The starting design is a 67-residue minibinder that lays its first helix across the β-strands of a DUF4468 domain-containing protein from Cyclobacteriaceae. Every structure and outcome described here is computed, and none comes from a measurement.

Target: MKQVVFIFIALFLCFTKNGQAQELRDGYVVLAKRDTINCKIVFGGPKGTDKTQISIVTKEGEEKIFKTKDKKVFAYGFNQVGVPFDYLFVDRGIKVETGFYKLVEKGDPYKLYIQNINSTTKGVTVTTSYYILFDENGDSIDFFVSGVSGWKKKLEVFFENDPEALEKLEDVSRQDIVKFIKSLNEN

Starting design: MSDLTEEEIIEIVSEAINEVMFKYGHPGRLKGPQLFPAPVKYGDRNLRVHVLFDEDFNLIDSTIEEQ

Predicted starting complex, target first:
């Protein structure tokens, strides 16, 4: 009996230790004014990064926590080859939506993110692409390109003061959206 | 599983993608295609979403089950 109780206590202690470690990852945060800070992103523990806050350690060793509700942080990402995803904080007015989006075009002045959705559930198949487009000022639009989403009208509004972009947009099909944005970033 | 609309499916799968990416995506590339389960609470429903990613975290497919 004492041997079994001792083994149980030892297993319990090992189990609880594994849940408390902090993890620091080399990465960056992007502030609402589009300033990028290279830093370590802190995960784990009560002060770690989650959906409500971003916890960093600066290169100078300063600890900073940004609350997502304060709308001071636009994104964070990692300096990793082969995973071109940023965690965005998208201001929807009433709420801030967060998520990982694949960076498919990064240029001057535009950035384009995508999230592809594919699901087959009980014979229902959903396939759509969701885009978030940012300009140099941090102004953004988002749109779906599946079904009758009005994506071209949204882009027409977004580019209303750029007649060259509007002219090019006229002939853009849904398959050409990335190429279109890339052409706007090229001279 | 009751009748989910296309819009509901999109919301549920997007939440599942973000849960998997938050938990597993930041270490870098996978060794190959991998299936991840994600619990998703959608209203009063408890769902289990399986998301299949390639090694670069591109979504290949997903399925939604009620728990």
């Amino acid at each position: 009996m004492k041997q079994v109780v001792f083994i149980f206590i030892a297993l319990f202690l090992c189990f609880t230790k594994n849940g408390q470690a902090q993890e620091l990852r080399d990465g960056y945060v992007v502030l609402a004014k589009r300033d990028t800070i290279n830093c370590k992103i802190v995960f784990g523990g009560p002060k770690g990064t989650d959906k409500t806050q971003i916890s960093i350690v600066t290169k100078e060793g300063e600890e900073k926590i940004f609350k997502t509700k304060d709308k001071k942080v636009f994104a964070y990402g990692f300096n990793q080859v082969g995973v071109p995803f940023d965690y965005l904080f998208v201001d929807r007015g009433i709420k801030v939506e967060t998520g990982f989006y694949k960076l498919v075009e990064k240029g001057d002045p535009y950035k384009l993110y995508i999230q592809n959705i594919n699901s087959t559930t009980k014979g229902v198949t959903v396939t759509t692409s969701y885009y978030i487009l940012f300009d140099e000022n941090g102004d953004s639009i988002d749109f779906f390109v599946s079904g009758v989403s009005g994506w071209k009208k949204k882009l027409e509004v977004f580019f209303e003061n750029d007649p060259e972009a509007l002219e090019k947009l006229e002939d853009v099909s849904r398959q050409d959206i990335v190429k279109f944005i890339k052409s706007l970033n090229e001279n | 599983m009751s009748d989910l609309t296309e819009e509901e499916i999109i919301e549920i799968v997007s939440e599942a993608i973000n849960e998997v990416m938050f938990k597993y995506g930041h270490p870098g590339r996978l060794k190959g295609p991998q299936l991840f389960p994600a619990p998703v609470k959608y209203g009063d429903r408890n769902l289990r979403v399986h998301v299949l990613f390639d090694e670069d975290f591109n979504l290949i497919d997903s399925t939604i089950e009620e728990q």

Along that helix, the binder's I9, I10 and V13 cover a hydrophobic patch around the target's I117 and V126, while M21 and F22 sit against the target's F100. The binder's third strand pairs with target residues N118 to T121. Each step mutates the incumbent, the best design so far, and is judged against it.

Problem: What happens with N18L, M21D and F57I together? The binder's N18 touches the target's G99 and hydrogen-bonds to the F100 backbone. M21 rests on the target's F85 and F100, and F57 also on F85.

Solution: Predicted binding is greatly reduced, and the variant finds no reliable placement. Leucine cannot supply the side-chain hydrogen bond, and aspartate brings a charge to aromatic rings. Either could be costly, but the mutations are not separated here.

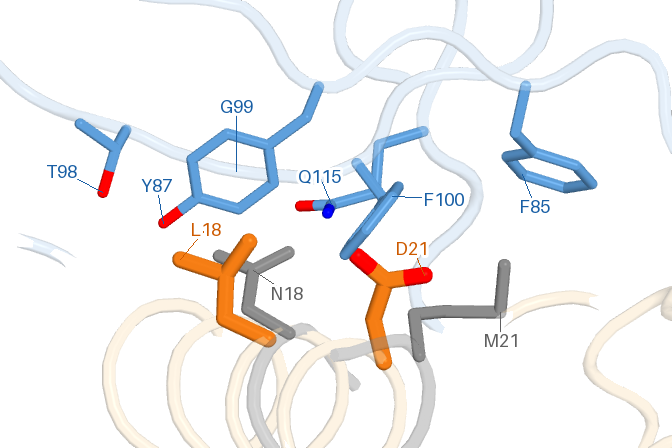
N18L and M21D, overlaid on the earlier pose near the target's F85, G99 and F100, with old side chains gray, new ones orange and target residues blue. Each close-up shows one of several predicted models, with close polar atoms joined by dashes; some don't hold up in repeat predictions, and the text doesn't count them.

Problem: How do E6D, E15S and I17K fare? The binder's E6 lies against the target's V126 and I17 against Q115, while E15 has no lasting contact.

Solution: The model cannot dock this variant with confidence, and predicted binding is sharply reduced. Lysine may put a charge where the helix needs nonpolar packing, and the shorter aspartate may not reach V126.

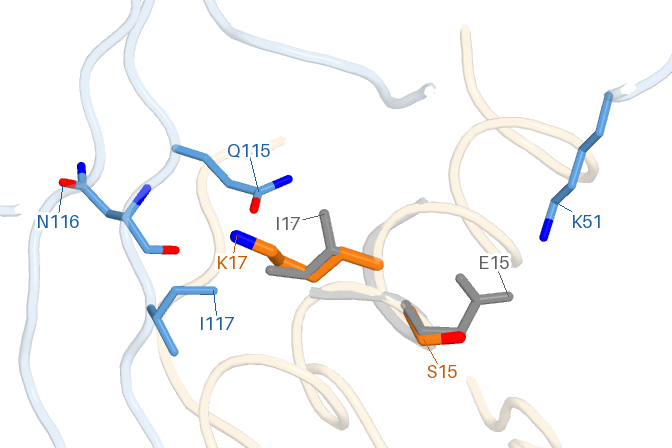
I17K and E15S, overlaid on the earlier pose near the target's K51, Q115 and I117.

Problem: The binder's R29, in a loop, only grazes the target's V81 and V83. What does R29W do?

Solution: Predicted binding is reduced. Tryptophan merely brushes V81, so its large ring gains little packing. Elsewhere the binder's H26 reaches the target's R25 and F57 reaches V83, while L59 loses the target's N118. These small exchanges do not clearly explain the decline.

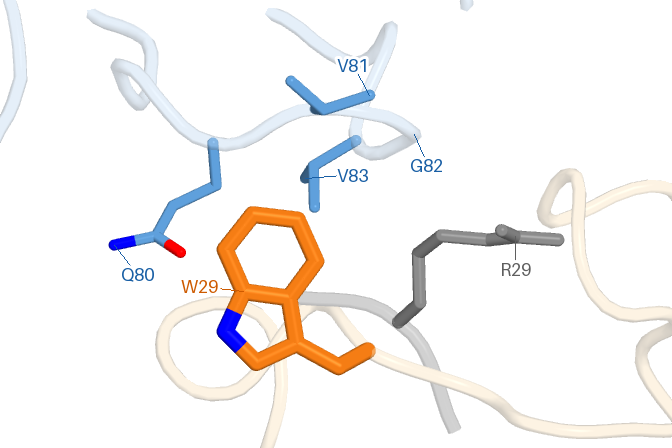
R29W beside the target's Q80, V81 and V83.

Problem: What follows from N18L, F22Y and F57L? The binder's N18 bonds to the target's F100 backbone, F22 leans on D50 and F100, and F57 on F85.

Solution: A large reduction in predicted binding follows, with no dependable pose. Both variants carrying N18L have fared badly, but both also remove the ring at binder position 57, so the cause stays open.

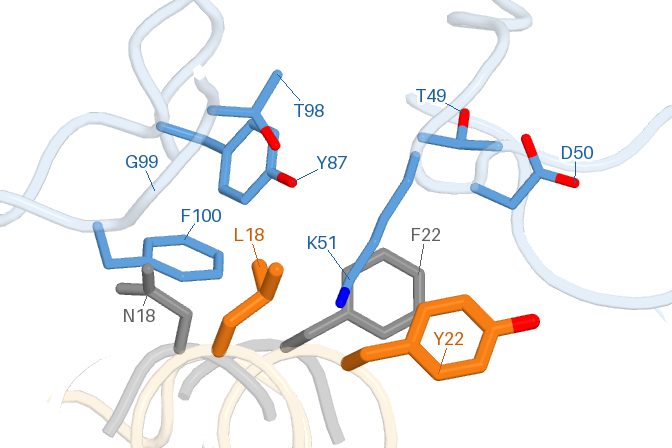
F22Y and N18L, overlaid on the earlier pose near the target's D50, Y87 and F100.

Problem: What about N18M alone, replacing the asparagine that meets the target's G99 and the F100 backbone?

Solution: Here predicted binding is reduced. Methionine lies against the target's K51 and Y87 and makes no hydrogen bond. The binder's I10 also loses the target's V126, and L59 loses N118. This position probably suits a compact polar side chain better than a long hydrophobic one.

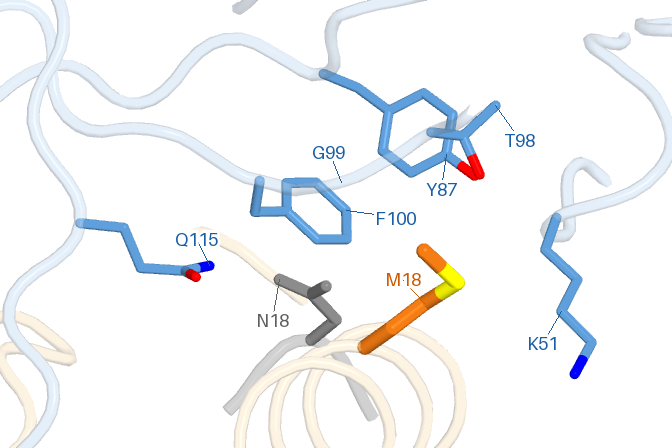
N18M among the target's K51, Y87, G99 and F100.

Problem: How does the design respond to E19F, G25A and I64V? The binder's E19 has no regular partner, G25 skims the target's Q80 and V83, and I64 hydrogen-bonds through its backbone to T121.

Solution: Predicted binding is essentially unchanged. F19 finds no partner either, and A25 only brushes the target's R25 and F78. V64 keeps the bond to T121, which needs only main-chain atoms from the binder. The incumbent stays.

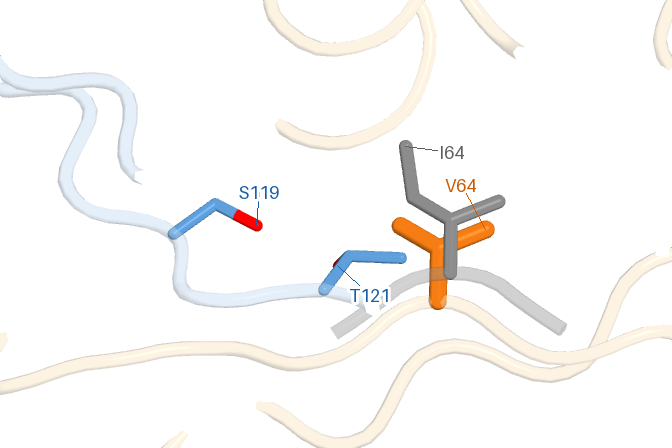
I64V next to the target's S119 and T121.

Problem: What comes of E6M, N18T and L59M? The binder's E6 touches the target's V126, N18 meets G99 and F100, and L59 rests on I117 and N118.

Solution: Predicted binding is improved, and all three mutations enter the incumbent. M6 lies on V126, T18 sits against F100, and M59 keeps both partners while adding a backbone hydrogen bond to N118. The binder's F22 also gains the target's K51, and F57 gains V83. Methionine plausibly suits valine better than a charged glutamate does, and threonine remains small and polar, but this step cannot divide the credit.

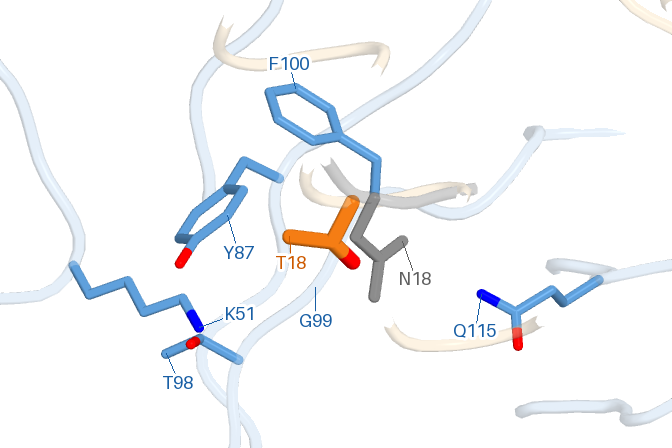
N18T among the target's Y87, G99 and F100.

Problem: Where do T18V, G25D and N58W lead? The binder's T18 contacts the target's F100, G25 lightly touches R25 and Q80, and N58 hydrogen-bonds to K102.

Solution: They leave predicted binding greatly reduced. V18 meets the target's Y87 and F100, D25 meets R25, and W58 spreads over K102, V104, I114 and N116 without the hydrogen bond. The binder shifts, and its I10, F22 and H26 each lose a contact. The bulky tryptophan may push it out of place, though the lost hydroxyl or glycine flexibility could also matter.

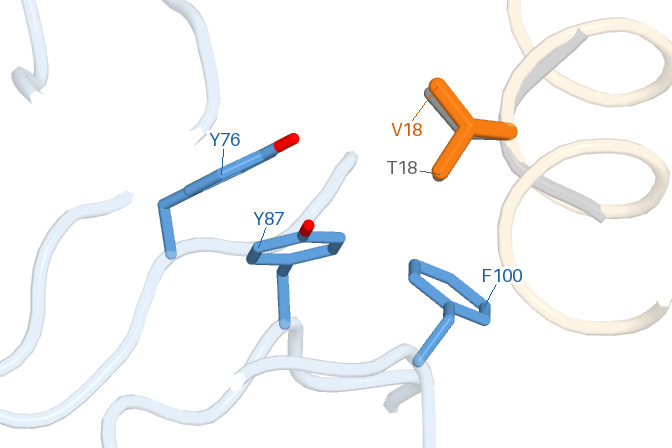
T18V near the target's Y76, Y87 and F100, with the old binder overlaid on the new pose.

Problem: In the incumbent, the binder's E19 just reaches the target's K51. Does E19Q make a difference?

Solution: Predicted binding remains much the same. Q19 holds no lasting contact, and the binder's I10 slips off the target's V126. The charge at this position appears to contribute little, and the incumbent is kept.

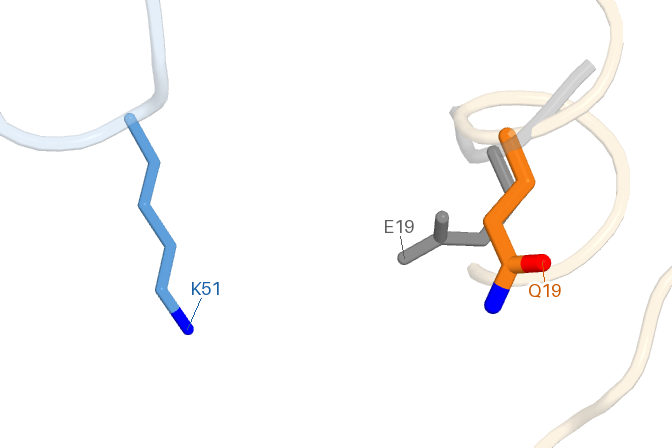
E19Q near the target's K51.

Problem: What is the effect of P27A, at a binder proline that brushes the target's R25 and Q80?

Solution: There is no real change in predicted binding, so proline stays. Alanine makes no consistent contact, suggesting that neither the ring's rigidity nor its light touch matters much here.

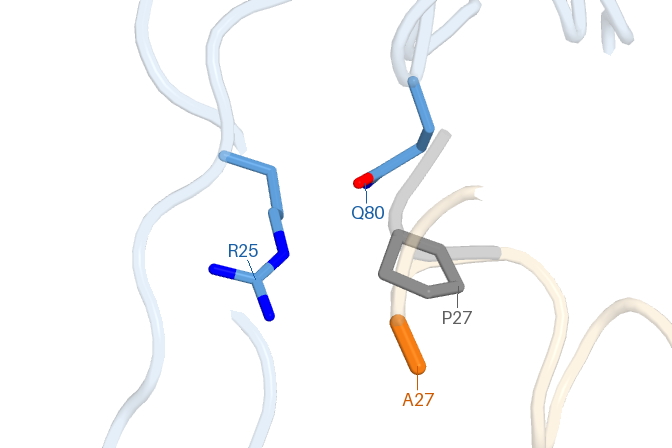
P27A near the target's R25 and Q80.

Problem: How do E11Q, F22M and H26Y turn out? The binder's E11 has no steady partner. F22 touches the target's D50, K51, Y87 and F100, while H26 rests on F78 and bonds through its backbone to Q80.

Solution: The trio improves predicted binding and is carried forward. M22 keeps Y87 and F100, leaves D50 and K51, reaches the target's F43, and forms a backbone hydrogen bond to R25. Y26 lies against Q80, and Q11 remains free. Flexible methionine may fit the aromatic cluster better than a rigid ring, though its share is not isolated.

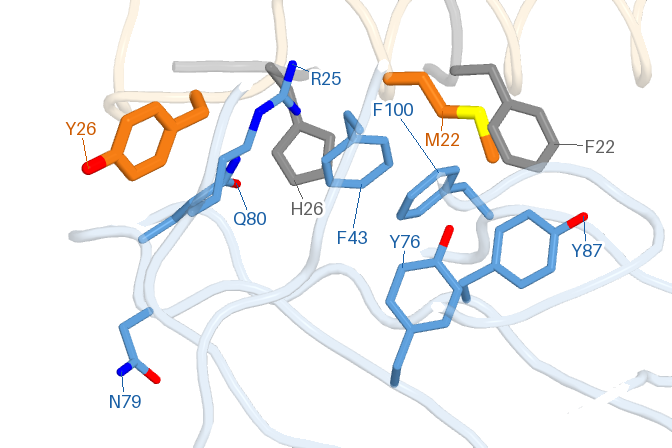
F22M and H26Y among the target's R25, F43, Q80, Y87 and F100.

Problem: What results from G28A, D56E and I64L? The binder's G28 skims the target's V81 and V83, and D56 makes a backbone hydrogen bond to K102. I64 both touches and backbone-bonds to T121.

Solution: Predicted binding is heavily reduced, and no trustworthy pose emerges. The old contacts offer little explanation. The loop may need glycine's freedom, or the strand may prefer a β-branched residue, since valine was tolerated at position 64.

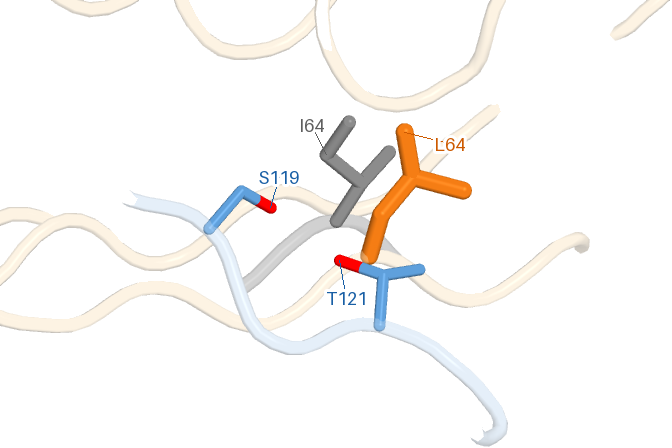
I64L, overlaid on the earlier pose beside the target's S119 and T121.

Problem: The binder's M6 rests on the target's V126. What happens when M6E restores the starting residue?

Solution: This single mutation greatly reduces predicted binding and leaves the placement uncertain. A nonpolar side chain against V126 therefore seems important to this incumbent. The starting design docked with glutamate here, so the size of the penalty probably depends on the surrounding sequence.

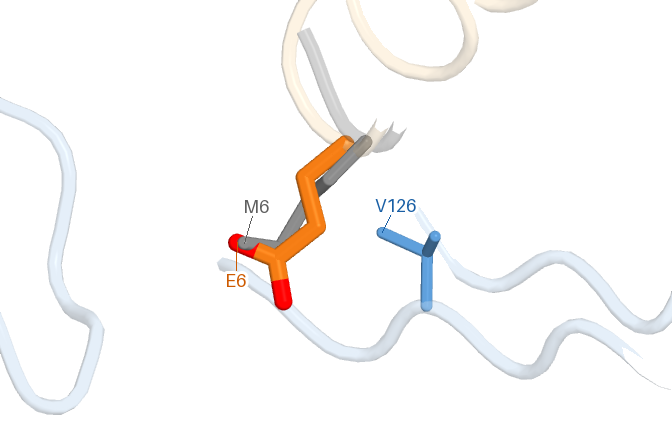
M6E, overlaid on the earlier pose beside the target's V126.

Problem: The binder's D61, on the third strand, hydrogen-bonds to the target's T120 backbone. What does D61N bring?

Solution: Improved predicted binding makes this the new incumbent. N61 only grazes the target's N118, S119 and T120. A backbone bond to N118 passes from the binder's M59 to I60, and Y26 gains the target's F78 and a hydrogen bond to the D26 backbone. Meanwhile T18 loses its packing on the target's F100, and D56 its bond to K102. Removing a charge beside the paired strands may help, but the contacts alone do not settle why.

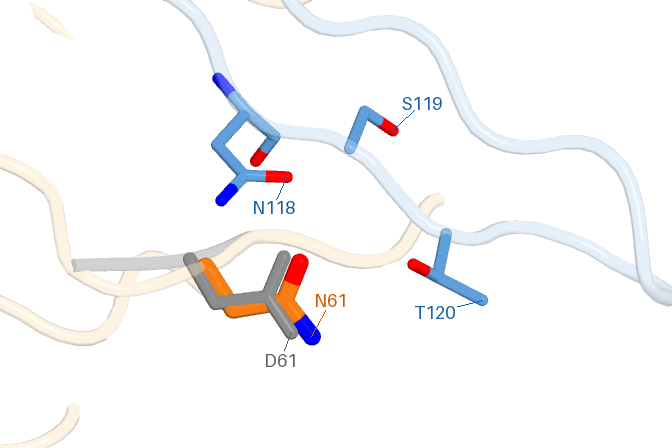
D61N alongside the target's N118, S119 and T120.

Problem: What do E15D, P27A and M59L do together? The binder's E15 has no fixed partner, P27 brushes the target's Q80 and V81, and M59 lies on I117 and N118.

Solution: Predicted binding is reduced. L59 keeps both partners, D15 and A27 have none, and the binder's Y26 loses its bond to the target's D26 backbone. Aspartate may weaken the helix, or alanine may loosen the loop, although P27A was harmless before Y26 arrived. No single cause stands out.

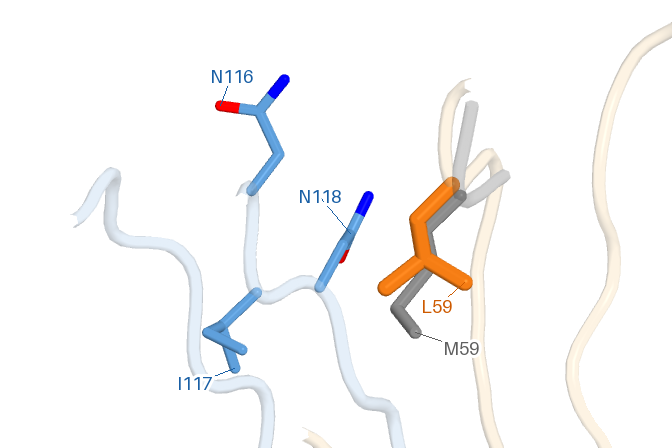
M59L against the target's N116, I117 and N118.

The best design overall carries E6M, E11Q, N18T, F22M, H26Y, L59M and D61N. Its predicted binding is greatly improved over the start, and its interface is modelled with confidence.

Final design: MSDLTMEEIIQIVSEAITEVMMKYGYPGRLKGPQLFPAPVKYGDRNLRVHVLFDEDFNMINSTIEEQ

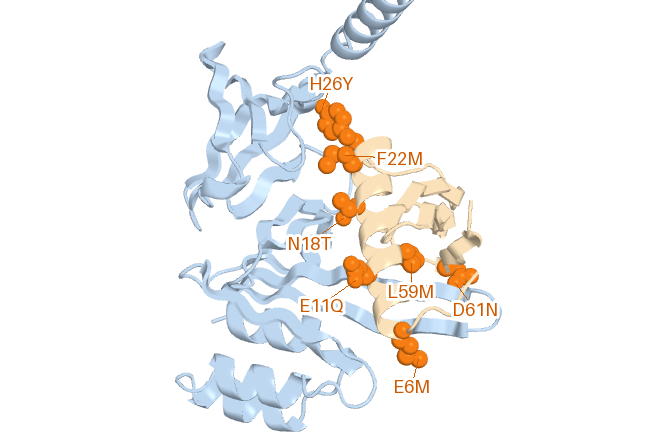
The whole final complex, with the target pale blue, the binder pale orange and side chains that differ from the start as orange spheres.

Against this target, the predictions favor a helix with a nonpolar face: M6, I9, I10 and V13 over the target's V126 and I117 patch, and M21 and M22 against its F43, F85, Y87 and F100. Small polar residues lie between these groups, with the binder's S14 bonding to the target's Q115 and, in the final model, T18 to the F100 backbone.

In the binder's loops, the favored design sets Y26 against the target's R25 and F78, F57 on F85, N58 at K102 and M59 on I117. Binder residues 60, 62 and 64 make backbone bonds along the target's N118 to T121, and neutral asparagine is preferred to aspartate at 61. Binder position 19 appears tolerant.

Single mutations argue against glutamate at binder position 6, methionine at 18 and tryptophan at 29. With less certainty, since they come in combinations, the predictions also discourage charges at 17 and 21, other purely hydrophobic residues at 18, loss of the ring at 57 and bulk at 58.